Designing an antibody against ribosome-binding factor A

The target is ribosome-binding factor A from unclassified Gammaproteobacteria: MTNRIYKIQDLLHKEIAQLLLKDVNNPALDGFITISGVSVSKDLKNAEIFFTTLNTKKTKIEDELNKSKNFIKNELSKRVHLKRVPNLKFTYDKTSESSQRIDNIIKTFNASEKQ

The starting antibody Fv, numbered sequentially along each chain, is: VH: EVQLQESGPSLVKPSQTLSLTCSVTGDSSTSGSASWIRKFPGNKLEYMGYILYSGITNYHPSLKSRISITRDTSKNQYYLQLNSVTTEDTATYYCASLFGEVWGAGTTVTVSS VL: DIVLTQSPATLSVTPGDSVSLSCRASQSVDDDLHWYQQKSHESPRLLIKYADELESGIPSRFSGSGSGTDFTLSINSVETEDFGMYFCQQDYGSPDTFGGGTKLEIK

Every structure and outcome here is computed, with effects judged by comparing predicted interfaces rather than by measurement.

Can heavy-chain Leu52→Phe + light-chain Ser94→Lys + light-chain Asp96→His be regarded as beneficial? Leu52 rests against target Asp10, Ser94 grazes target Asn3, and Asp96 hydrogen-bonds to Asn3 and forms a salt bridge with target Lys7. No, the trial is predicted to be strongly detrimental. No reliable pose emerges. Removing an acid and adding a base near Lys7 may be responsible, though no mutation is tested alone. The starting design remains the template, our running best.

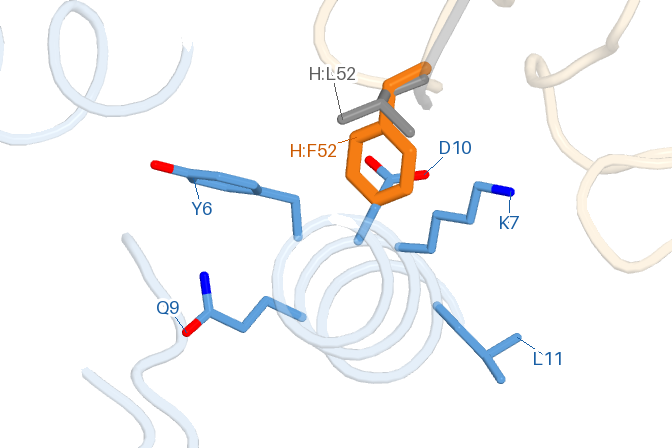
Heavy-chain Leu52→Phe, overlaid on the earlier pose near target Tyr6, Lys7 and Asp10, with the old side chain gray, the new one orange and target residues blue. In every panel, a dashed line is a polar contact in that particular model; a bond that most other predictions lack is treated as absent in the text.

What is the outcome of heavy-chain Phe99→Leu + light-chain Tyr50→Gln? Phe99, in CDR-H3, lies against target Lys7, Ile8 and Leu11, and Tyr50, in CDR-L2, against target Arg4 and Lys83. Predicted binding improves, and both mutations enter the template. Leu99 keeps only Lys7, while Gln50 keeps both neighbours, so the contacts do not explain the gain.

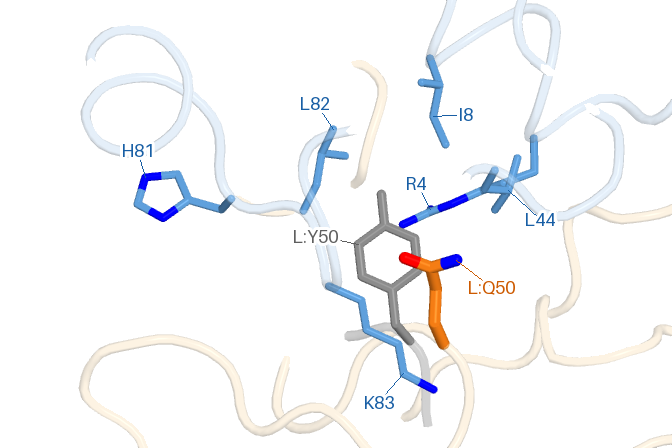
Light-chain Tyr50→Gln near target Arg4 and Lys83.

Up, down or flat for heavy-chain Ser31→Gln + heavy-chain Leu99→Tyr + light-chain Gly93→Tyr? Ser31 brushes target Lys14, Leu99 contacts target Lys7, and Gly93 skims target Asn3. Sharply down, in the prediction. The complex cannot be placed with confidence; three larger side chains may crowd the interface.

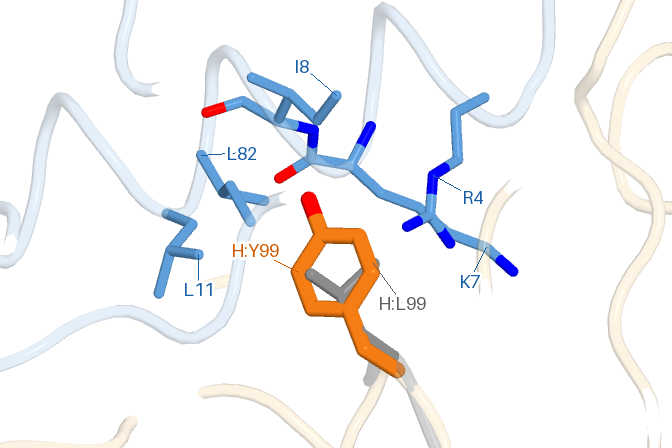
Heavy-chain Leu99→Tyr, overlaid on the earlier pose near target Lys7, Ile8 and Leu11.

Does heavy-chain Tyr53→Lys + light-chain Lys49→Arg help? Tyr53, in CDR-H2, leans on target Lys14 and hydrogen-bonds through its backbone to target Asp10; framework Lys49 bonds to the backbone of target His81. No, it is predicted to be detrimental. Arg49 keeps its bond and Lys53 keeps Asp10, but Lys53 trades Lys14 for target His13. A positive charge may be unwelcome beside Lys14.

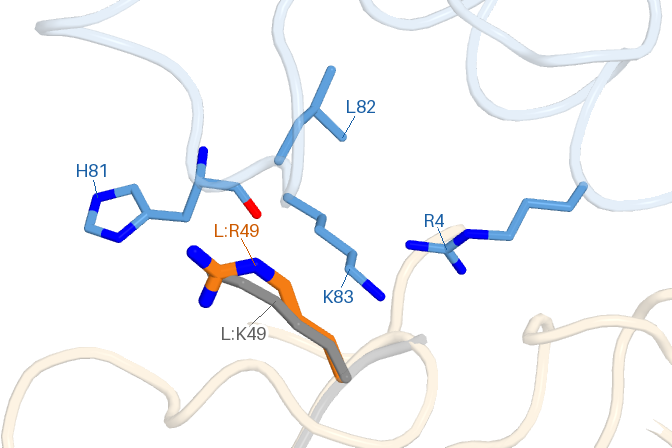
Light-chain Lys49→Arg near target His81, Leu82 and Lys83.

How would you characterise light-chain Glu53→Tyr? This CDR-L2 glutamate lies against target Lys83 without forming a salt bridge. Modelled binding improves, and the template takes the mutation. Tyr53 spreads across target His81, Leu82 and Lys83 and hydrogen-bonds to His81, which also gains bonds from light-chain Lys49 and Glu55. A broad ring probably covers this loop better than a short acid.

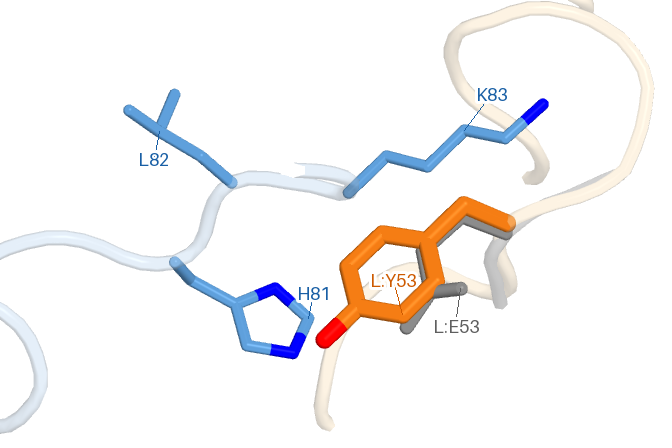
Light-chain Glu53→Tyr beside target His81, Leu82 and Lys83.

Up, down or flat for heavy-chain Ser29→Thr, in CDR-H1, where the serine has no lasting target contact? Flat, as computed, so the template stands. Threonine finds no partner either. Light-chain Lys49 and Tyr53 lose contacts with target His81, suggesting that these are dispensable.

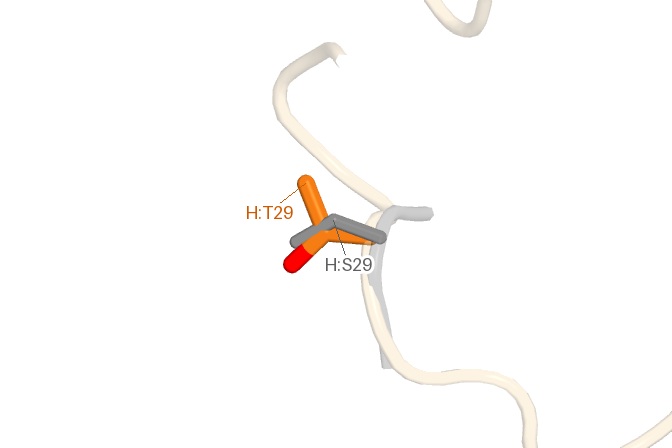
Heavy-chain Ser29→Thr, with no target residue near enough to draw.

Is light-chain Asp30→Ser beneficial, given that this CDR-L1 aspartate does not steadily touch the target? No, it is predicted to be inconsequential, and is not kept. Serine also stays clear, so the charge here seems to contribute little.

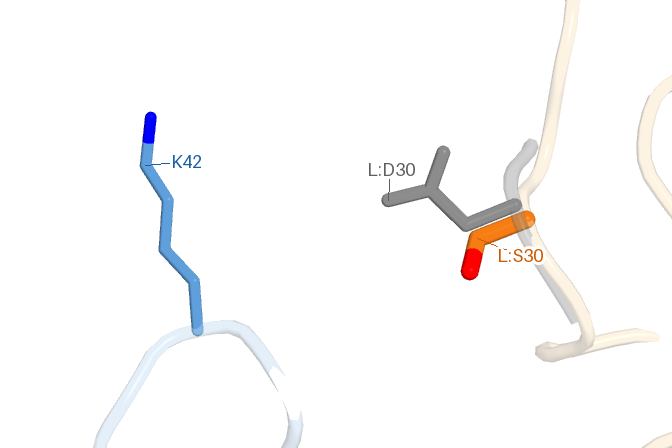
Light-chain Asp30→Ser with target Lys42.

What follows from heavy-chain Ser31→Ala + light-chain Asp96→Pro? Ser31 just reaches target Lys14, while Asp96, in CDR-L3, bonds to target Asn3 and Lys7. Predicted binding is impaired. Ala31 sits much as serine did, but Pro96 only rests against Asn3. The lost hydrogen bond and salt bridge are the likelier cause, since proline can supply neither.

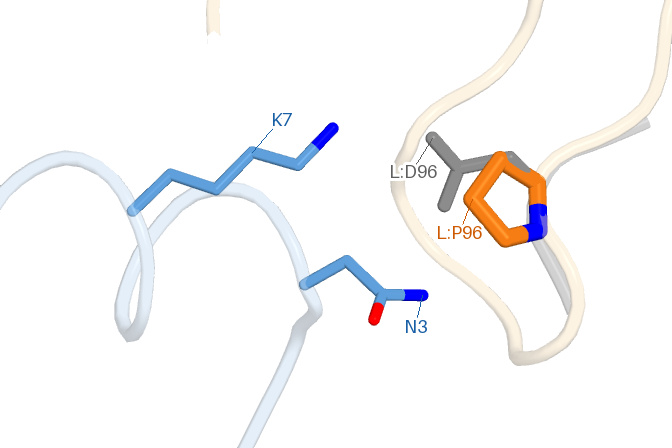
Light-chain Asp96→Pro near target Asn3 and Lys7.

Which way does heavy-chain Ser29→Thr + Ser54→Leu + Leu99→Phe go: up, down or flat? Ser29 has no steady partner, Ser54 hydrogen-bonds through its backbone to target Asp10, and Leu99 touches target Lys7. Up, by prediction, and all three join the template. Thr29 makes a backbone hydrogen bond with target Lys14, Leu54 keeps Asp10 and adds target His13, and the restored Phe99 spans target Arg4, Lys7, Ile8 and Leu11. Thr29 alone changed little, so wider nonpolar coverage of the helix is a plausible reason, though credit cannot be divided.

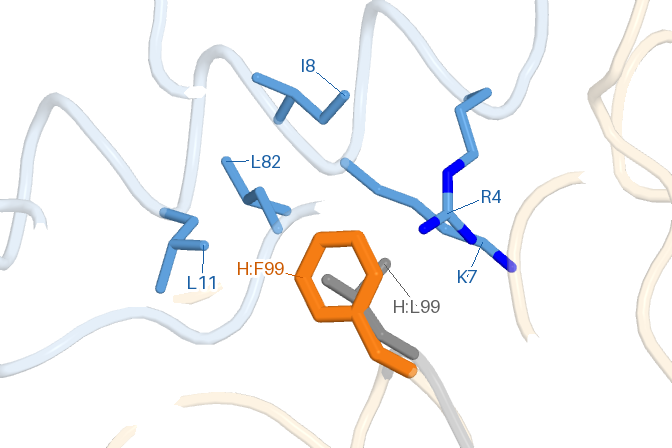
Heavy-chain Leu99→Phe among target Arg4, Lys7, Ile8 and Leu11.

Can light-chain Tyr92→Gln be counted a benefit? This CDR-L3 tyrosine lies on target Thr2 and shares a backbone-to-backbone hydrogen bond with target Asn3. No, its predicted effect is negligible, and the template is unchanged. Glutamine keeps Thr2 but loses the bond, so neither ring nor bond appears essential.

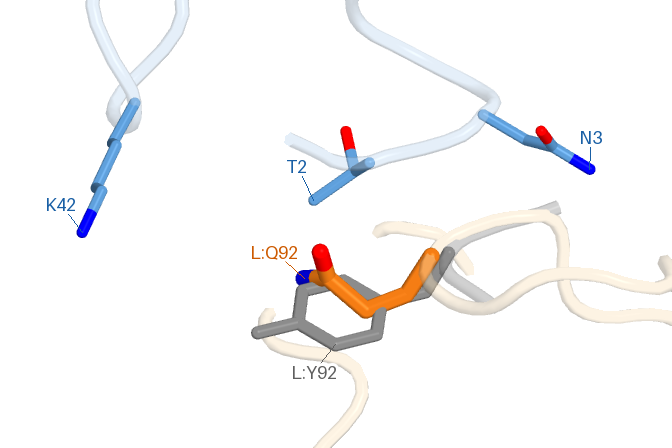
Light-chain Tyr92→Gln near target Thr2 and Asn3.

What is the outcome of heavy-chain Tyr53→Leu, where the tyrosine contacts target Asp10 and Lys14? Computed binding is impaired. Leucine keeps both contacts, but heavy-chain Leu54 loses its backbone bond to Asp10, and light-chain Tyr92 its bond to target Asn3. A flat ring may support the long lysine side chain, and seat this loop, better than a branched group.

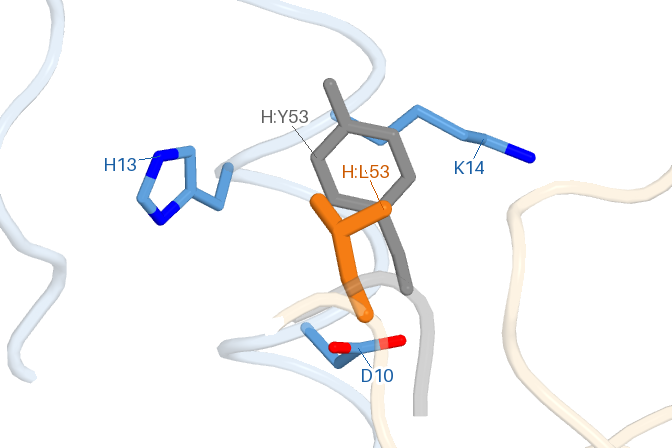
Heavy-chain Tyr53→Leu near target Asp10, His13 and Lys14.

Up, down or flat for heavy-chain Leu52→Ile + Asn58→Tyr + Phe99→Ile? Leu52 meets target Asp10, Asn58 grazes target Asn3, and Phe99 covers target Arg4, Lys7, Ile8 and Leu11. Down, according to the model. Ile52 keeps Asp10 and Tyr58 reaches target Phe109, but Ile99 only skims Arg4, Lys7 and Leu11. Poorer filling of that patch may contribute.

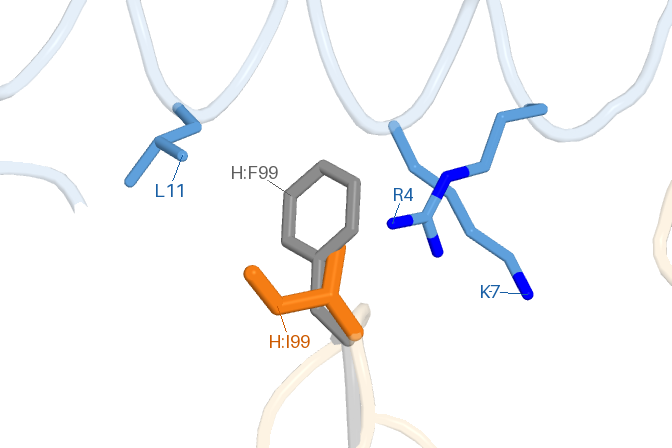
Heavy-chain Phe99→Ile near target Arg4, Lys7 and Leu11, with the old binder overlaid on the new pose.

Is heavy-chain Ser33→His + light-chain Asp31→Tyr + light-chain Tyr53→His beneficial? Ser33 brushes target Asp10, Asp31 forms a salt bridge with target Lys83, and Tyr53 covers target Leu82 and Lys83. No, it is predicted to be highly detrimental. His33 makes only glancing contacts, Tyr31 has no steady partner, and His53 keeps Lys83 alone. Losing both charge pairing and coverage at this target loop probably matters.

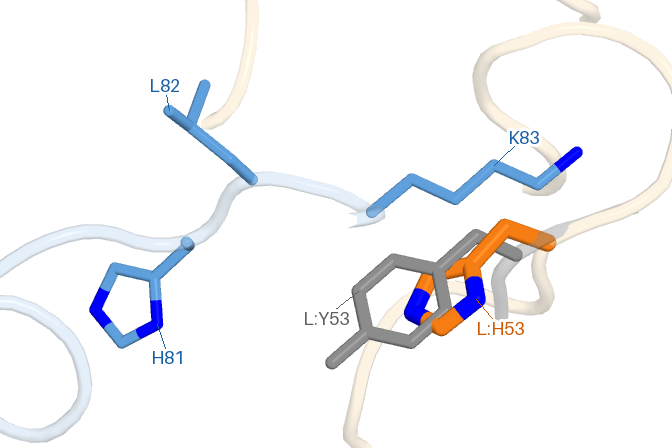
Light-chain Tyr53→His beside target His81, Leu82 and Lys83.

How would you characterise heavy-chain Ser28→Met + heavy-chain Tyr53→Phe + light-chain Ser94→Asp? Ser28 has no steady contact, Tyr53 meets target Asp10 and Lys14, and Ser94 grazes target Asn3. Predicted binding is essentially unchanged, and nothing is carried forward. Met28 stays clear, Asp94 settles against Asn3, and Phe53 keeps both contacts. Set beside the leucine trial, this suggests that the ring matters more than its hydroxyl.

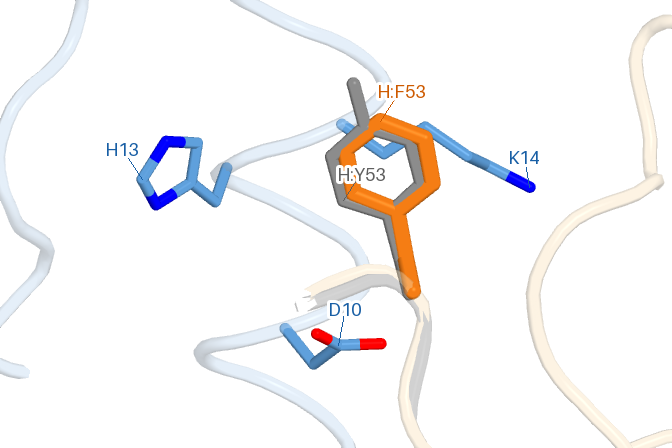
Heavy-chain Tyr53→Phe near target Asp10, His13 and Lys14.

Up, down or flat for heavy-chain Tyr53→Ser + light-chain Gln50→Trp + light-chain Tyr92→His? Tyr53 contacts target Asp10 and Lys14, and Tyr92 target Thr2 and Asn3. Gln50 now lies against target Arg4 and Lys83, with two hydrogen bonds to the latter. Far down, as modelled. Ser53 adds a bond to Asp10 and Trp50 reaches target Leu82, but Trp50 loses the bond to the Lys83 backbone and His92 the bond to Asn3. Heavy-chain Phe99 and light-chain His34 also let go of Arg4. Tryptophan's bulk may disturb that site, while the missing heavy-chain ring could add to the cost.

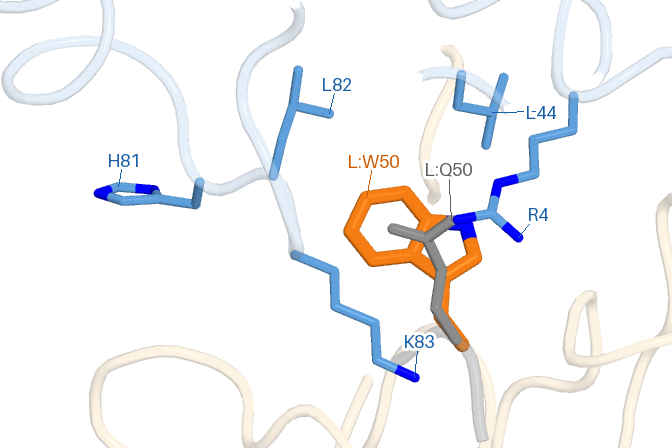
Light-chain Gln50→Trp near target Arg4, Leu82 and Lys83.

Does heavy-chain Thr29→Ile + heavy-chain Phe99→Tyr + light-chain Lys49→Phe help? Thr29 bonds through its backbone to target Lys14, Phe99 covers target Arg4, Lys7, Ile8 and Leu11, and Lys49 bonds to the backbone of target His81. No, a large loss is predicted. Ile29 keeps its bond, while Phe49 exchanges its own for contact with His81 and target Leu82. Tyr99 bonds to the Lys7 backbone but leaves Arg4 and Ile8. Both trials containing Tyr99 fare badly, so a hydroxyl may fit poorly here, although neither isolates it.

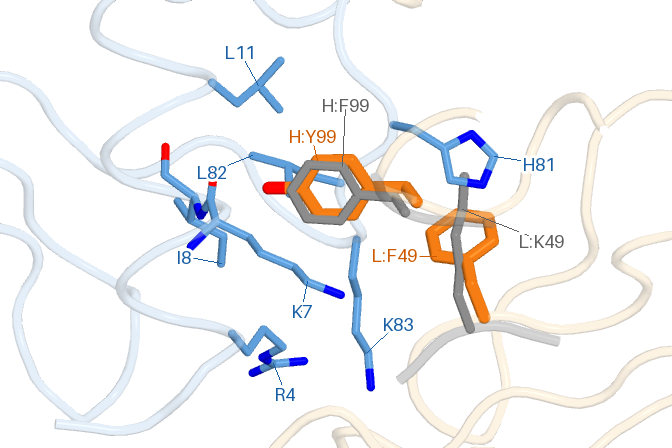
Heavy-chain Phe99→Tyr and light-chain Lys49→Phe near target Arg4, Lys7, Ile8, Leu11 and His81.

What comes of light-chain Ser94→Asp alone, where the serine lightly touches target Asn3? Predicted binding is about the same, and the template stays. Asp94 and the backbone of light-chain Gly93 engage Asn3, while heavy-chain Tyr50 stops lying against it, so the changes may cancel.

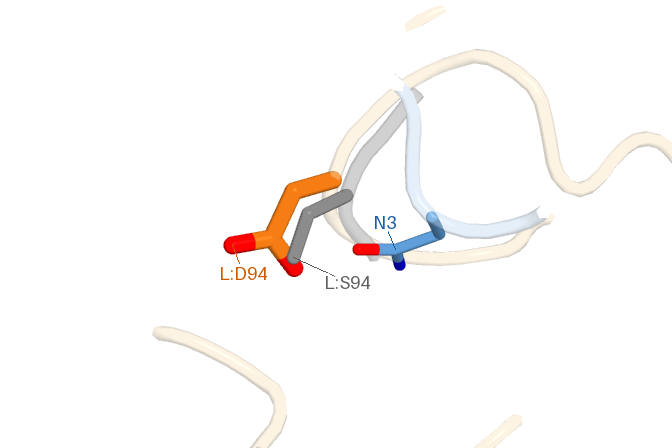
Light-chain Ser94→Asp beside target Asn3.

The best design carries heavy-chain Ser29→Thr + Ser54→Leu and light-chain Tyr50→Gln + Glu53→Tyr. It has a confidently modelled interface and is predicted to bind far better than the start: VH: EVQLQESGPSLVKPSQTLSLTCSVTGDSTTSGSASWIRKFPGNKLEYMGYILYLGITNYHPSLKSRISITRDTSKNQYYLQLNSVTTEDTATYYCASLFGEVWGAGTTVTVSS VL: DIVLTQSPATLSVTPGDSVSLSCRASQSVDDDLHWYQQKSHESPRLLIKQADYLESGIPSRFSGSGSGTDFTLSINSVETEDFGMYFCQQDYGSPDTFGGGTKLEIK

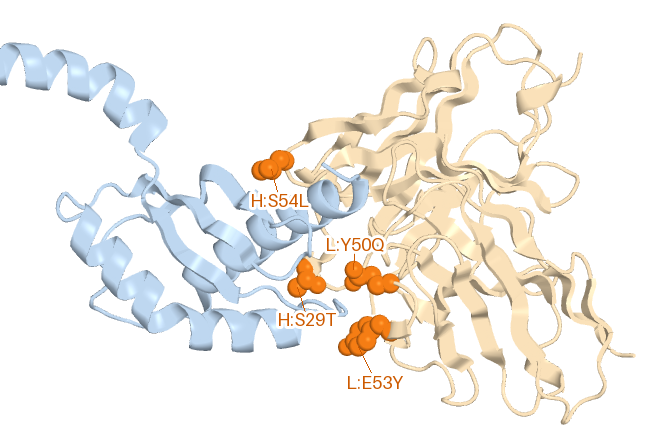
The final complex, target pale blue and binder pale orange, with side chains that differ from the start as orange spheres.

So what does this target want? Along its helix from Asn3 to Lys14, the predictions favor acids at light-chain 91 and 96, pairing with target Arg4 and Lys7, with heavy-chain Tyr50 hydrogen-bonding to Asn3. They favor a nonpolar side chain at heavy-chain 99, where phenylalanine covers most, and an aromatic ring at heavy-chain 53 against target Lys14. Heavy-chain Leu54, against target His13, belongs to a successful combination.

At the target loop from His81 to Lys83, the predictions favor tyrosine at light-chain 53, with light-chain Gln50 offering hydrogen bonds and light-chain Asp31 and Asp52 balancing Lys83. Light-chain 30, 92 and 94 appear more tolerant. The predictions argue against removing the ring at heavy-chain 53 and, on evidence from combined mutations only, against losing the salt-bridging acids, placing tyrosine or isoleucine at heavy-chain 99, or putting tryptophan at light-chain 50.